Biochemist: The target is a HEPN domain-containing protein from Alphaproteobacteria, possibly just one domain of it.

Target sequence: MLYEVEGFPLASPKPLSVVEVRAEAKRHFAHWFSKATQRFELAQEAVSRRYDKEAAFDLHQVTEILYHCVLLVLTLYSPKLHRLNRLRPLAEGVDPRRIEAWPRDTRFARRCFARLDRAYVDARYSPHYEITGEELTWLVERIGVLREIVAAICAEKLDGHS

Starting binder: MKEVIEFLQKMKDSIEEILNDDIIGLVEYVLDGNNPEGIKYTEEQKDKVMKIYDALNKTVEIIDDFIDELEQ

Computed backbone of the complex, before any changes:
Amino acid sequence: MLYEVEGFPLASPKPLSVVEVRAEAKRHFAHWFSKATQRFELAQEAVSRRYDKEAAFDLHQVTEILYHCVLLVLTLYSPKLHRLNRLRPLAEGVDPRRIEAWPRDTRFARRCFARLDRAYVDARYSPHYEITGEELTWLVERIGVLREIVAAICAEKLDGHS
Amino acid sequence: MKEVIEFLQKMKDSIEEILNDDIIGLVEYVLDGNNPEGIKYTEEQKDKVMKIYDALNKTVEIIDDFIDELEQ
Repeated sequence: MLYEVEGFPLASPKPLSVVEVRAEAKRHFAHWFSKATQRFELAQEAVSRRYDKEAAFDLHQVTEILYHCVLLVLTLYSPKLHRLNRLRPLAEGVDPRRIEAWPRDTRFARRCFARLDRAYVDARYSPHYEITGEELTWLVERIGVLREIVAAICAEKLDGHS
Repeated sequence: MKEVIEFLQKMKDSIEEILNDDIIGLVEYVLDGNNPEGIKYTEEQKDKVMKIYDALNKTVEIIDDFIDELEQ
């Protein structure tokens, strides 16, 4: 979710300059990537303690934040979406050949992503939500890959190559 | 077979749109309590939202399984 701070003293309708765009993108990266990294560390602790539902919810939040991060850094906009099946195509559409965190070739991989996506609602509100230690371990690995990809894409953008 | 997969994918896309827009809105307003009027819903009403959500997700699972079968 992107918020506008009241008191933006010299708001202008004109487009941002290249310098202003990069400065704004740097602020987004500094904020959102560190938030995702901290939440990812907590999620991994939850996995190790076998707090399976809590881990699934935290991993969903990490993934959501990483997608918002890359969208904000590259485009200065991210929609108010929580579902990963909506955020993922948007983020992959920025550079589809570079965001390859989610294999689609096995039922296990597709099931894990779906369970991750459903954790936003199910982990909080469903007594029947189940996710296994194997699935959580796989998700940690994939989200770690996603985090590395997001860092690389954002670093490339922020050093002026885009 | 290709036409059936296209029908199934189109149906899935429509259901996901409902899930992402309307159902998430219901979750936020009813389950999370983040509604403009500050209304607090009963447990029975919250259960109905979850039942609708679960039914739509189950339908998507069936569609995905069917597409997987047809692509084998």

Structural biologist: All the structures and binding effects we discuss are computed predictions, not measurements.

Biochemist: The first round is N20→E, in the binder's first helix. N20 hydrogen-bonds to the target's R83 and N85 and lies against R86. What happens?

Structural biologist: It ranks far better and becomes the reference. E20 fits against the target's L81, H82, R83 and R86 and hydrogen-bonds to the backbone of H82 and R83. The longer side chain probably reaches that loop more easily, and its negative charge should suit the surrounding arginines.

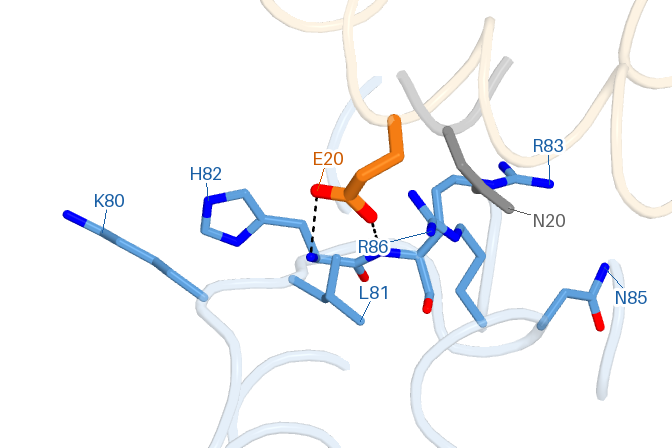
N20→E by the target's K80, L81, H82, R83, N85 and R86, with the old side chain gray, the new one orange and target residues blue. These views use one predicted model apiece and draw its polar contacts as dashes; only those that persist from model to model count as bonds in the text.

Biochemist: What about its neighbor, with L19→Q? The leucine rests against the target's R83.

Structural biologist: That ranks much lower. Q19 hydrogen-bonds to R83, but the binder's E16 loses its salt bridge to that arginine. Leucine may hold R83 where E16 can reach it.

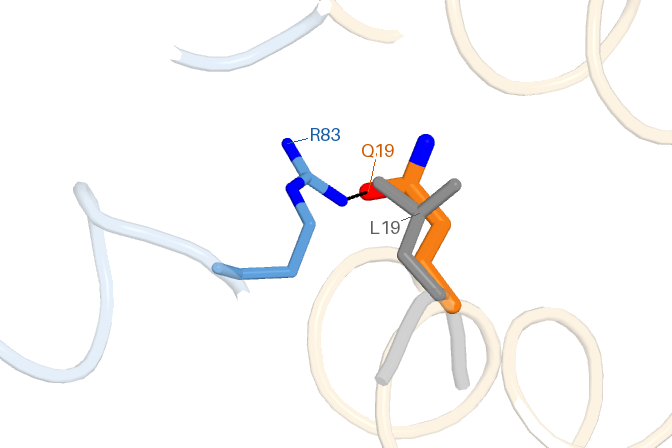
L19→Q beside the target's R83.

Biochemist: Next is E16→S/Y53→M. Besides that salt bridge, E16 hydrogen-bonds to the target's N85 and touches R86. Y53, in the second helix, lies on the target's V121 and hydrogen-bonds to D122 and the R118 backbone.

Structural biologist: The pair is predicted to be strongly deleterious, and the binder has no reliable placement. Losing either the charge or the aromatic ring could be responsible.

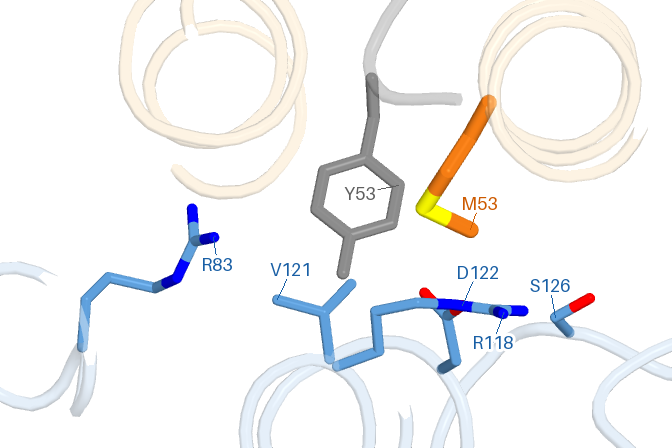
Y53→M with the target's R83, R118, V121, D122 and S126.

Biochemist: And I24→M/L31→Q/Y53→K? In the first helix, I24 touches the target's R83 and Y120, and L31 its Y125. Y53 again starts on V121 and D122.

Structural biologist: Together they rank far worse. M24 meets Y120 and V121 but leaves R83, Q31 stays on Y125, and K53 forms a salt bridge with D122. Flexible chains may cover this surface less snugly, though I can't single one out.

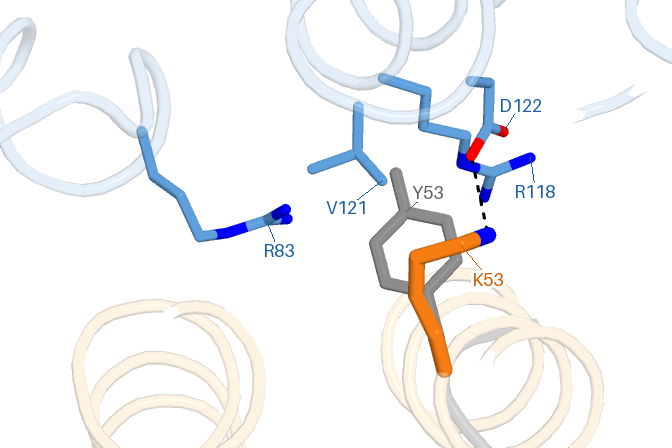
Y53→K among the target's R83, R118, V121 and D122.

Biochemist: How does E16→A do alone, replacing the partner of the target's R83 and N85?

Structural biologist: It ranks far lower, with no dependable model of the complex. Alanine can form neither the salt bridge nor the hydrogen bond, which suggests that they help anchor the first helix.

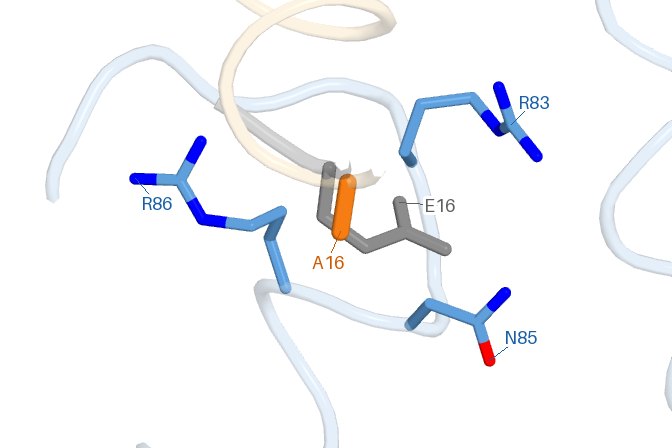
E16→A near the target's R83, N85 and R86.

Biochemist: E16→K reverses the charge. The glutamate pairs with the target's R83, but it also sits near the acidic D117.

Structural biologist: The prediction is strongly deleterious. The binder shifts, and K16 finds no lasting contact with the target. Repulsion from R83 and R86 plausibly outweighs any attraction to D117.

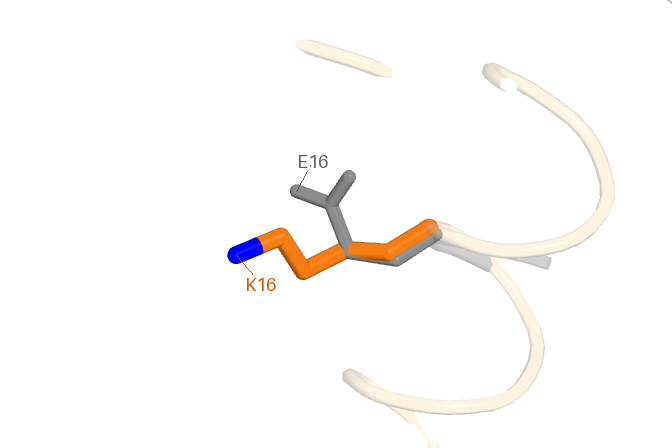
E16→K, with the old binder superimposed on the new pose and no target residue close enough to draw.

Biochemist: Then E16→Q, which keeps the shape of the side chain facing the target's R83 and N85 but drops its charge?

Structural biologist: It ranks worse, though by less than alanine or lysine. Q16 hydrogen-bonds to R83 and still touches N85. I infer that a polar group of this length does part of the job, and the charge adds to it.

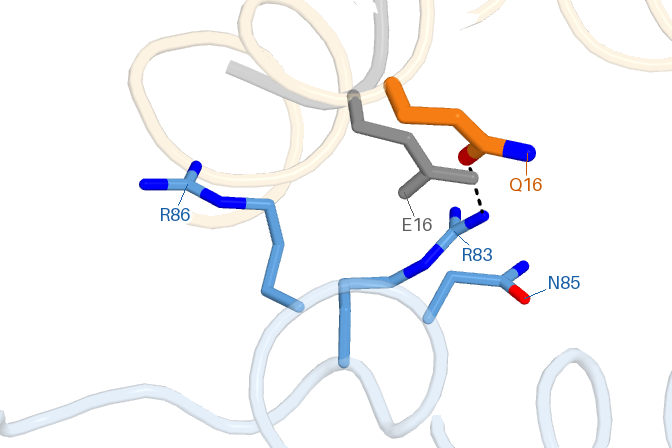
E16→Q next to the target's R83, N85 and R86.

Biochemist: Now E20→V/Y53→F/E61→S. E20 holds the target's H82 and R83 backbone, Y53 bonds to its R118 and D122, and E61, in the second helix, only grazes its A114 and R118.

Structural biologist: This combination ranks much worse, and where it would sit is uncertain. Valine and phenylalanine both remove hydrogen-bonding groups, a possible cause, but the three effects can't be separated.

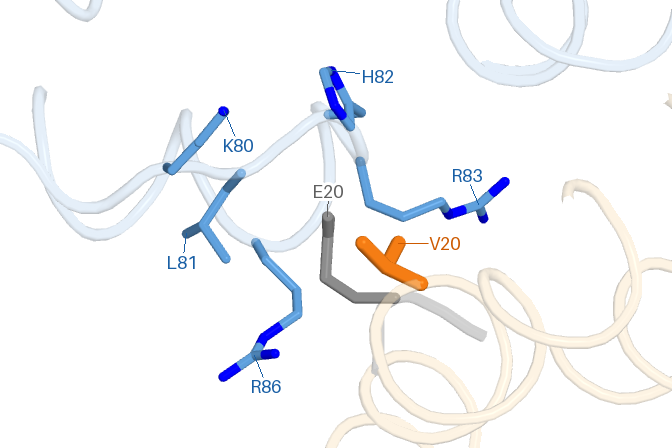
E20→V, with the variant overlaid on the earlier pose, by the target's K80, L81, H82, R83 and R86.

Biochemist: What of E16→W/E28→I/L31→K, all in the first helix? E16 and E28 form salt bridges with the target's R83 and R124 respectively, and L31 lies against its Y125.

Structural biologist: They are predicted to be highly deleterious, and no convincing pose emerges. Removing two acids and adding a lysine probably suits this arginine-rich surface poorly. Given the earlier rounds, losing E16 might be enough.

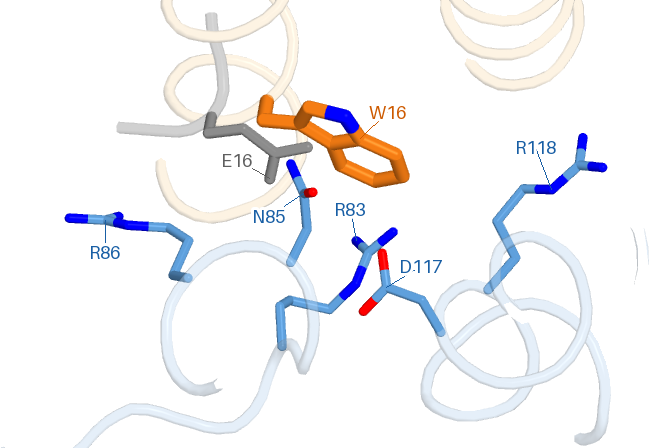
E16→W with the target's R83, N85, R86, D117 and R118.

Biochemist: E20→Q neutralizes the side chain that sits against the target's L81, H82, R83 and R86. How does it compare?

Structural biologist: It ranks lower. Q20 keeps the backbone hydrogen bonds to H82 and R83, but no longer lies against R86. Since those bonds survive, the negative charge seems to matter in its own right.

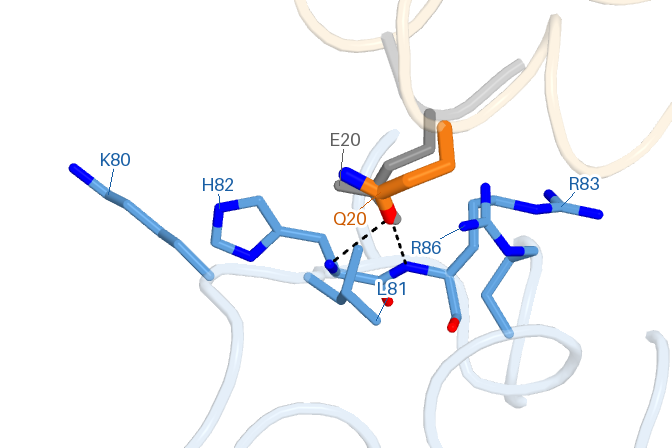
E20→Q beside the target's K80, L81, H82, R83 and R86.

Biochemist: Next, I24→F/D54→V. I24 touches the target's R83 and Y120, while D54, in the second helix, has a salt bridge to its R118.

Structural biologist: The pair ranks worse. F24 spreads across H82, R83, Y120 and V121, but V54 has no stable partner, and the binder's Y53 loses its hydrogen bond to D122. The missing salt bridge or the bulky ring could be the cost.

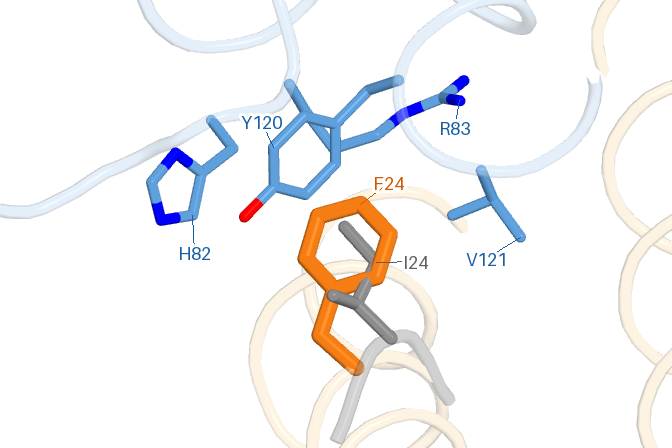
I24→F among the target's H82, R83, Y120 and V121.

Biochemist: And D21→Y/N57→E? D21, in the first helix, pairs with the target's R86. N57, in the second, hydrogen-bonds to its R83 and rests on R118.

Structural biologist: That is predicted to be deleterious. Y21 touches L81 and hydrogen-bonds to R86, and E57 forms a salt bridge with R83, while the binder's I24 loses touch with that arginine. The new salt bridge may not repay the one given up at R86.

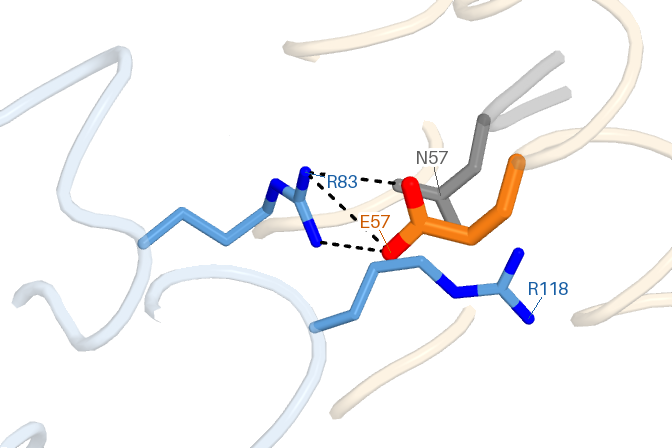
N57→E with the target's R83 and R118.

Biochemist: Take E20→M/I24→T/Y53→I. The old residues engage the target's L81 to R83 loop, its R83 and Y120, and its R118, V121 and D122, respectively.

Structural biologist: The variant ranks far lower and can't be placed with confidence. It gives up a charge, some nonpolar surface and a ring at once, and any of these could matter.

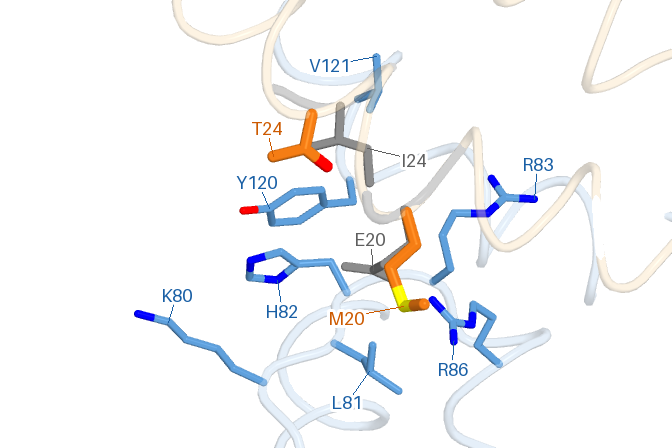
E20→M and I24→T, overlaid on the earlier pose, with the target's K80, L81, H82, R83, R86, Y120 and V121.

Biochemist: E20→D/Y53→W shortens the acid bonded to the target's H82 and R83 backbone and enlarges the ring on its V121 and D122. What does that give?

Structural biologist: It is predicted to be about neutral, so the reference stays. D20 trades the backbone bonds for salt bridges with R83 and R86, while the binder's D21 loses its own to R86. W53 contacts R83, R118 and V121 and still hydrogen-bonds to D122. Both may be tolerated, or a gain may offset a loss.

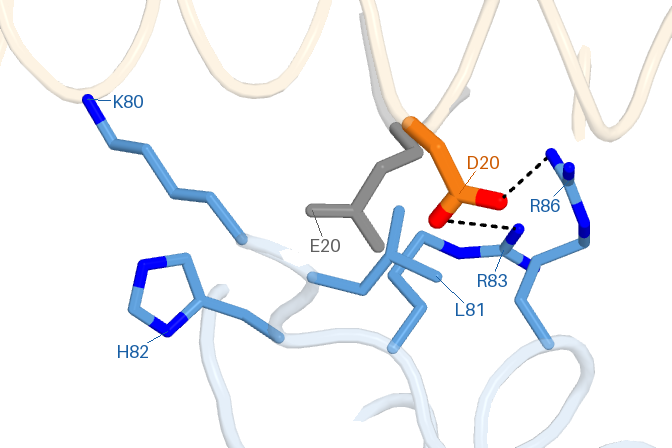
E20→D by the target's K80, L81, H82, R83 and R86.

Biochemist: Then Y53→M/N57→F, both in the second helix. Y53 hydrogen-bonds to the target's D122 and R118 backbone, and N57 to its R83.

Structural biologist: It ranks far worse, without a trustworthy pose. Neither new side chain is suited to those hydrogen bonds, which may explain it, though neither substitution is tested alone.

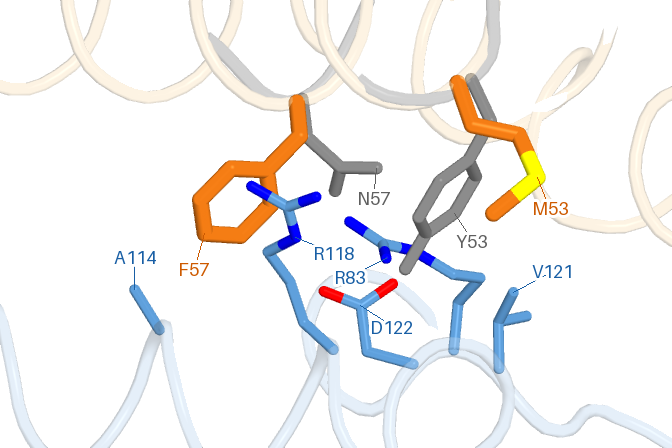
Y53→M and N57→F, overlaid on the earlier pose, with the target's R83, A114, R118, V121 and D122.

Biochemist: What about M1→S, at the binder's N-terminus? The methionine makes no consistent contact with the target.

Structural biologist: It ranks better and is carried forward with E20 as the reference. S1 makes no consistent contact either, so the interface doesn't explain the gain.

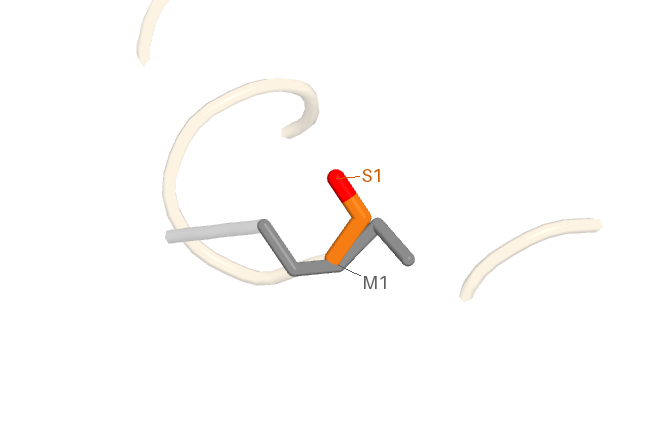
M1→S, with no target residue near enough to draw.

Biochemist: I24→V removes one carbon from the side chain touching the target's R83 and Y120. What is the effect?

Structural biologist: Strongly deleterious, by the prediction. V24 only brushes Y120 and V121 and no longer reaches R83. Valine appears too short to fill this space.

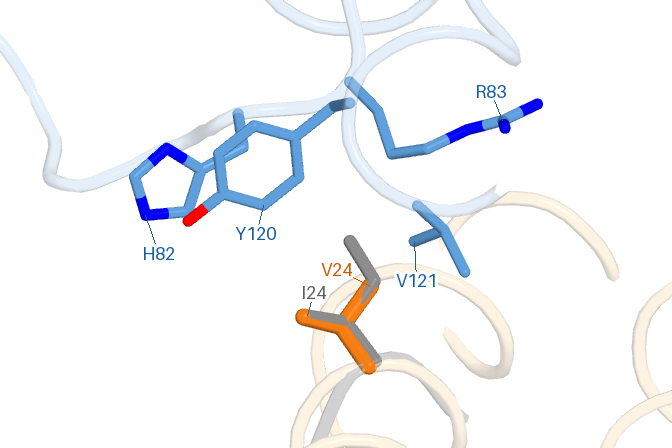
I24→V with the target's H82, R83, Y120 and V121.

Biochemist: And I24→L/Y53→W? Again, I24 starts against the target's R83 and Y120, and Y53 against its V121 and D122.

Structural biologist: This ranks higher, and both substitutions enter the reference. L24 contacts H82 and Y120. W53 lies against R83, R118 and V121 and keeps the hydrogen bond to D122. Leucine preserves the bulk that valine lacks, and tryptophan's broader ring may cover the target better, but I can't divide the credit.

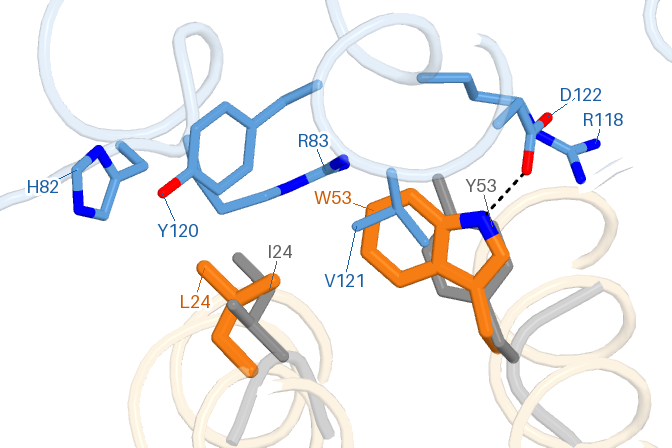
Y53→W and I24→L among the target's H82, R83, R118, Y120, V121 and D122.

Biochemist: Now L24→I/L31→N/D68→S. L24 touches the target's H82 and Y120, and L31 its Y125. D68, late in the second helix, forms a salt bridge with its R110.

Structural biologist: The set is predicted to be beneficial and becomes the reference. I24 returns to R83 and Y120, and N31 stays on Y125. S68 hydrogen-bonds to R110 and the R104 backbone. The binder's E28 also regains a salt bridge with R124, as D32 loses one. Small polar residues may suit these ends of the interface, although no substitution is isolated.

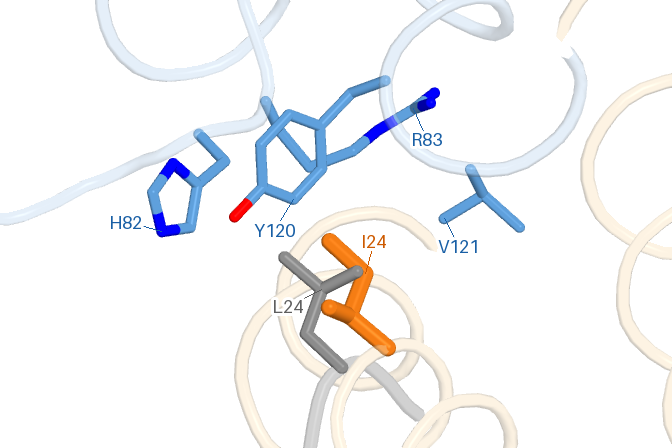
L24→I beside the target's H82, R83, Y120 and V121.

Biochemist: Which design is best overall?

Structural biologist: That one. It carries M1→S/N20→E/L31→N/Y53→W/D68→S, with isoleucine restored at 24. It ranks far better than the start, and its interface is predicted with confidence.

Final binder: SKEVIEFLQKMKDSIEEILEDDIIGLVEYVNDGNNPEGIKYTEEQKDKVMKIWDALNKTVEIIDDFISELEQ

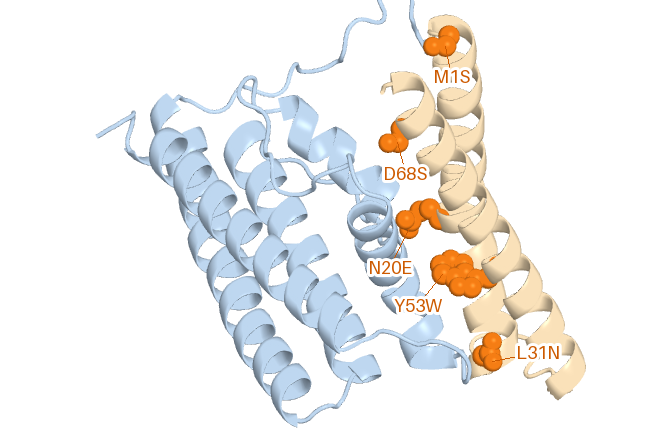
The final complex, with the target pale blue, the binder pale orange and side chains that differ from the start as orange spheres.

Biochemist: So what does this target want from a binder?

Structural biologist: The predictions favor acids around the target's R83. The binder's E16 supplies a salt bridge, and E20 reaches the loop backbone; glutamine ranks lower at both. They also favor leucine at 19 and a nonpolar residue of isoleucine's size at 24, against the target's R83 and Y120.

At binder position 53, they favor tryptophan or tyrosine, rings that cover the target's V121 while hydrogen-bonding to D122, though that evidence comes from combined substitutions. The best design also keeps D21, E28, D54 and D65 paired with the target's arginines, and accepts small polar residues at 31 and 68.

The changes to avoid, on these predictions, are removing or reversing the charge at 16, neutralizing 20, putting glutamine at 19 or shrinking 24 to valine. Every variant without an aromatic ring at 53 also ranks far lower.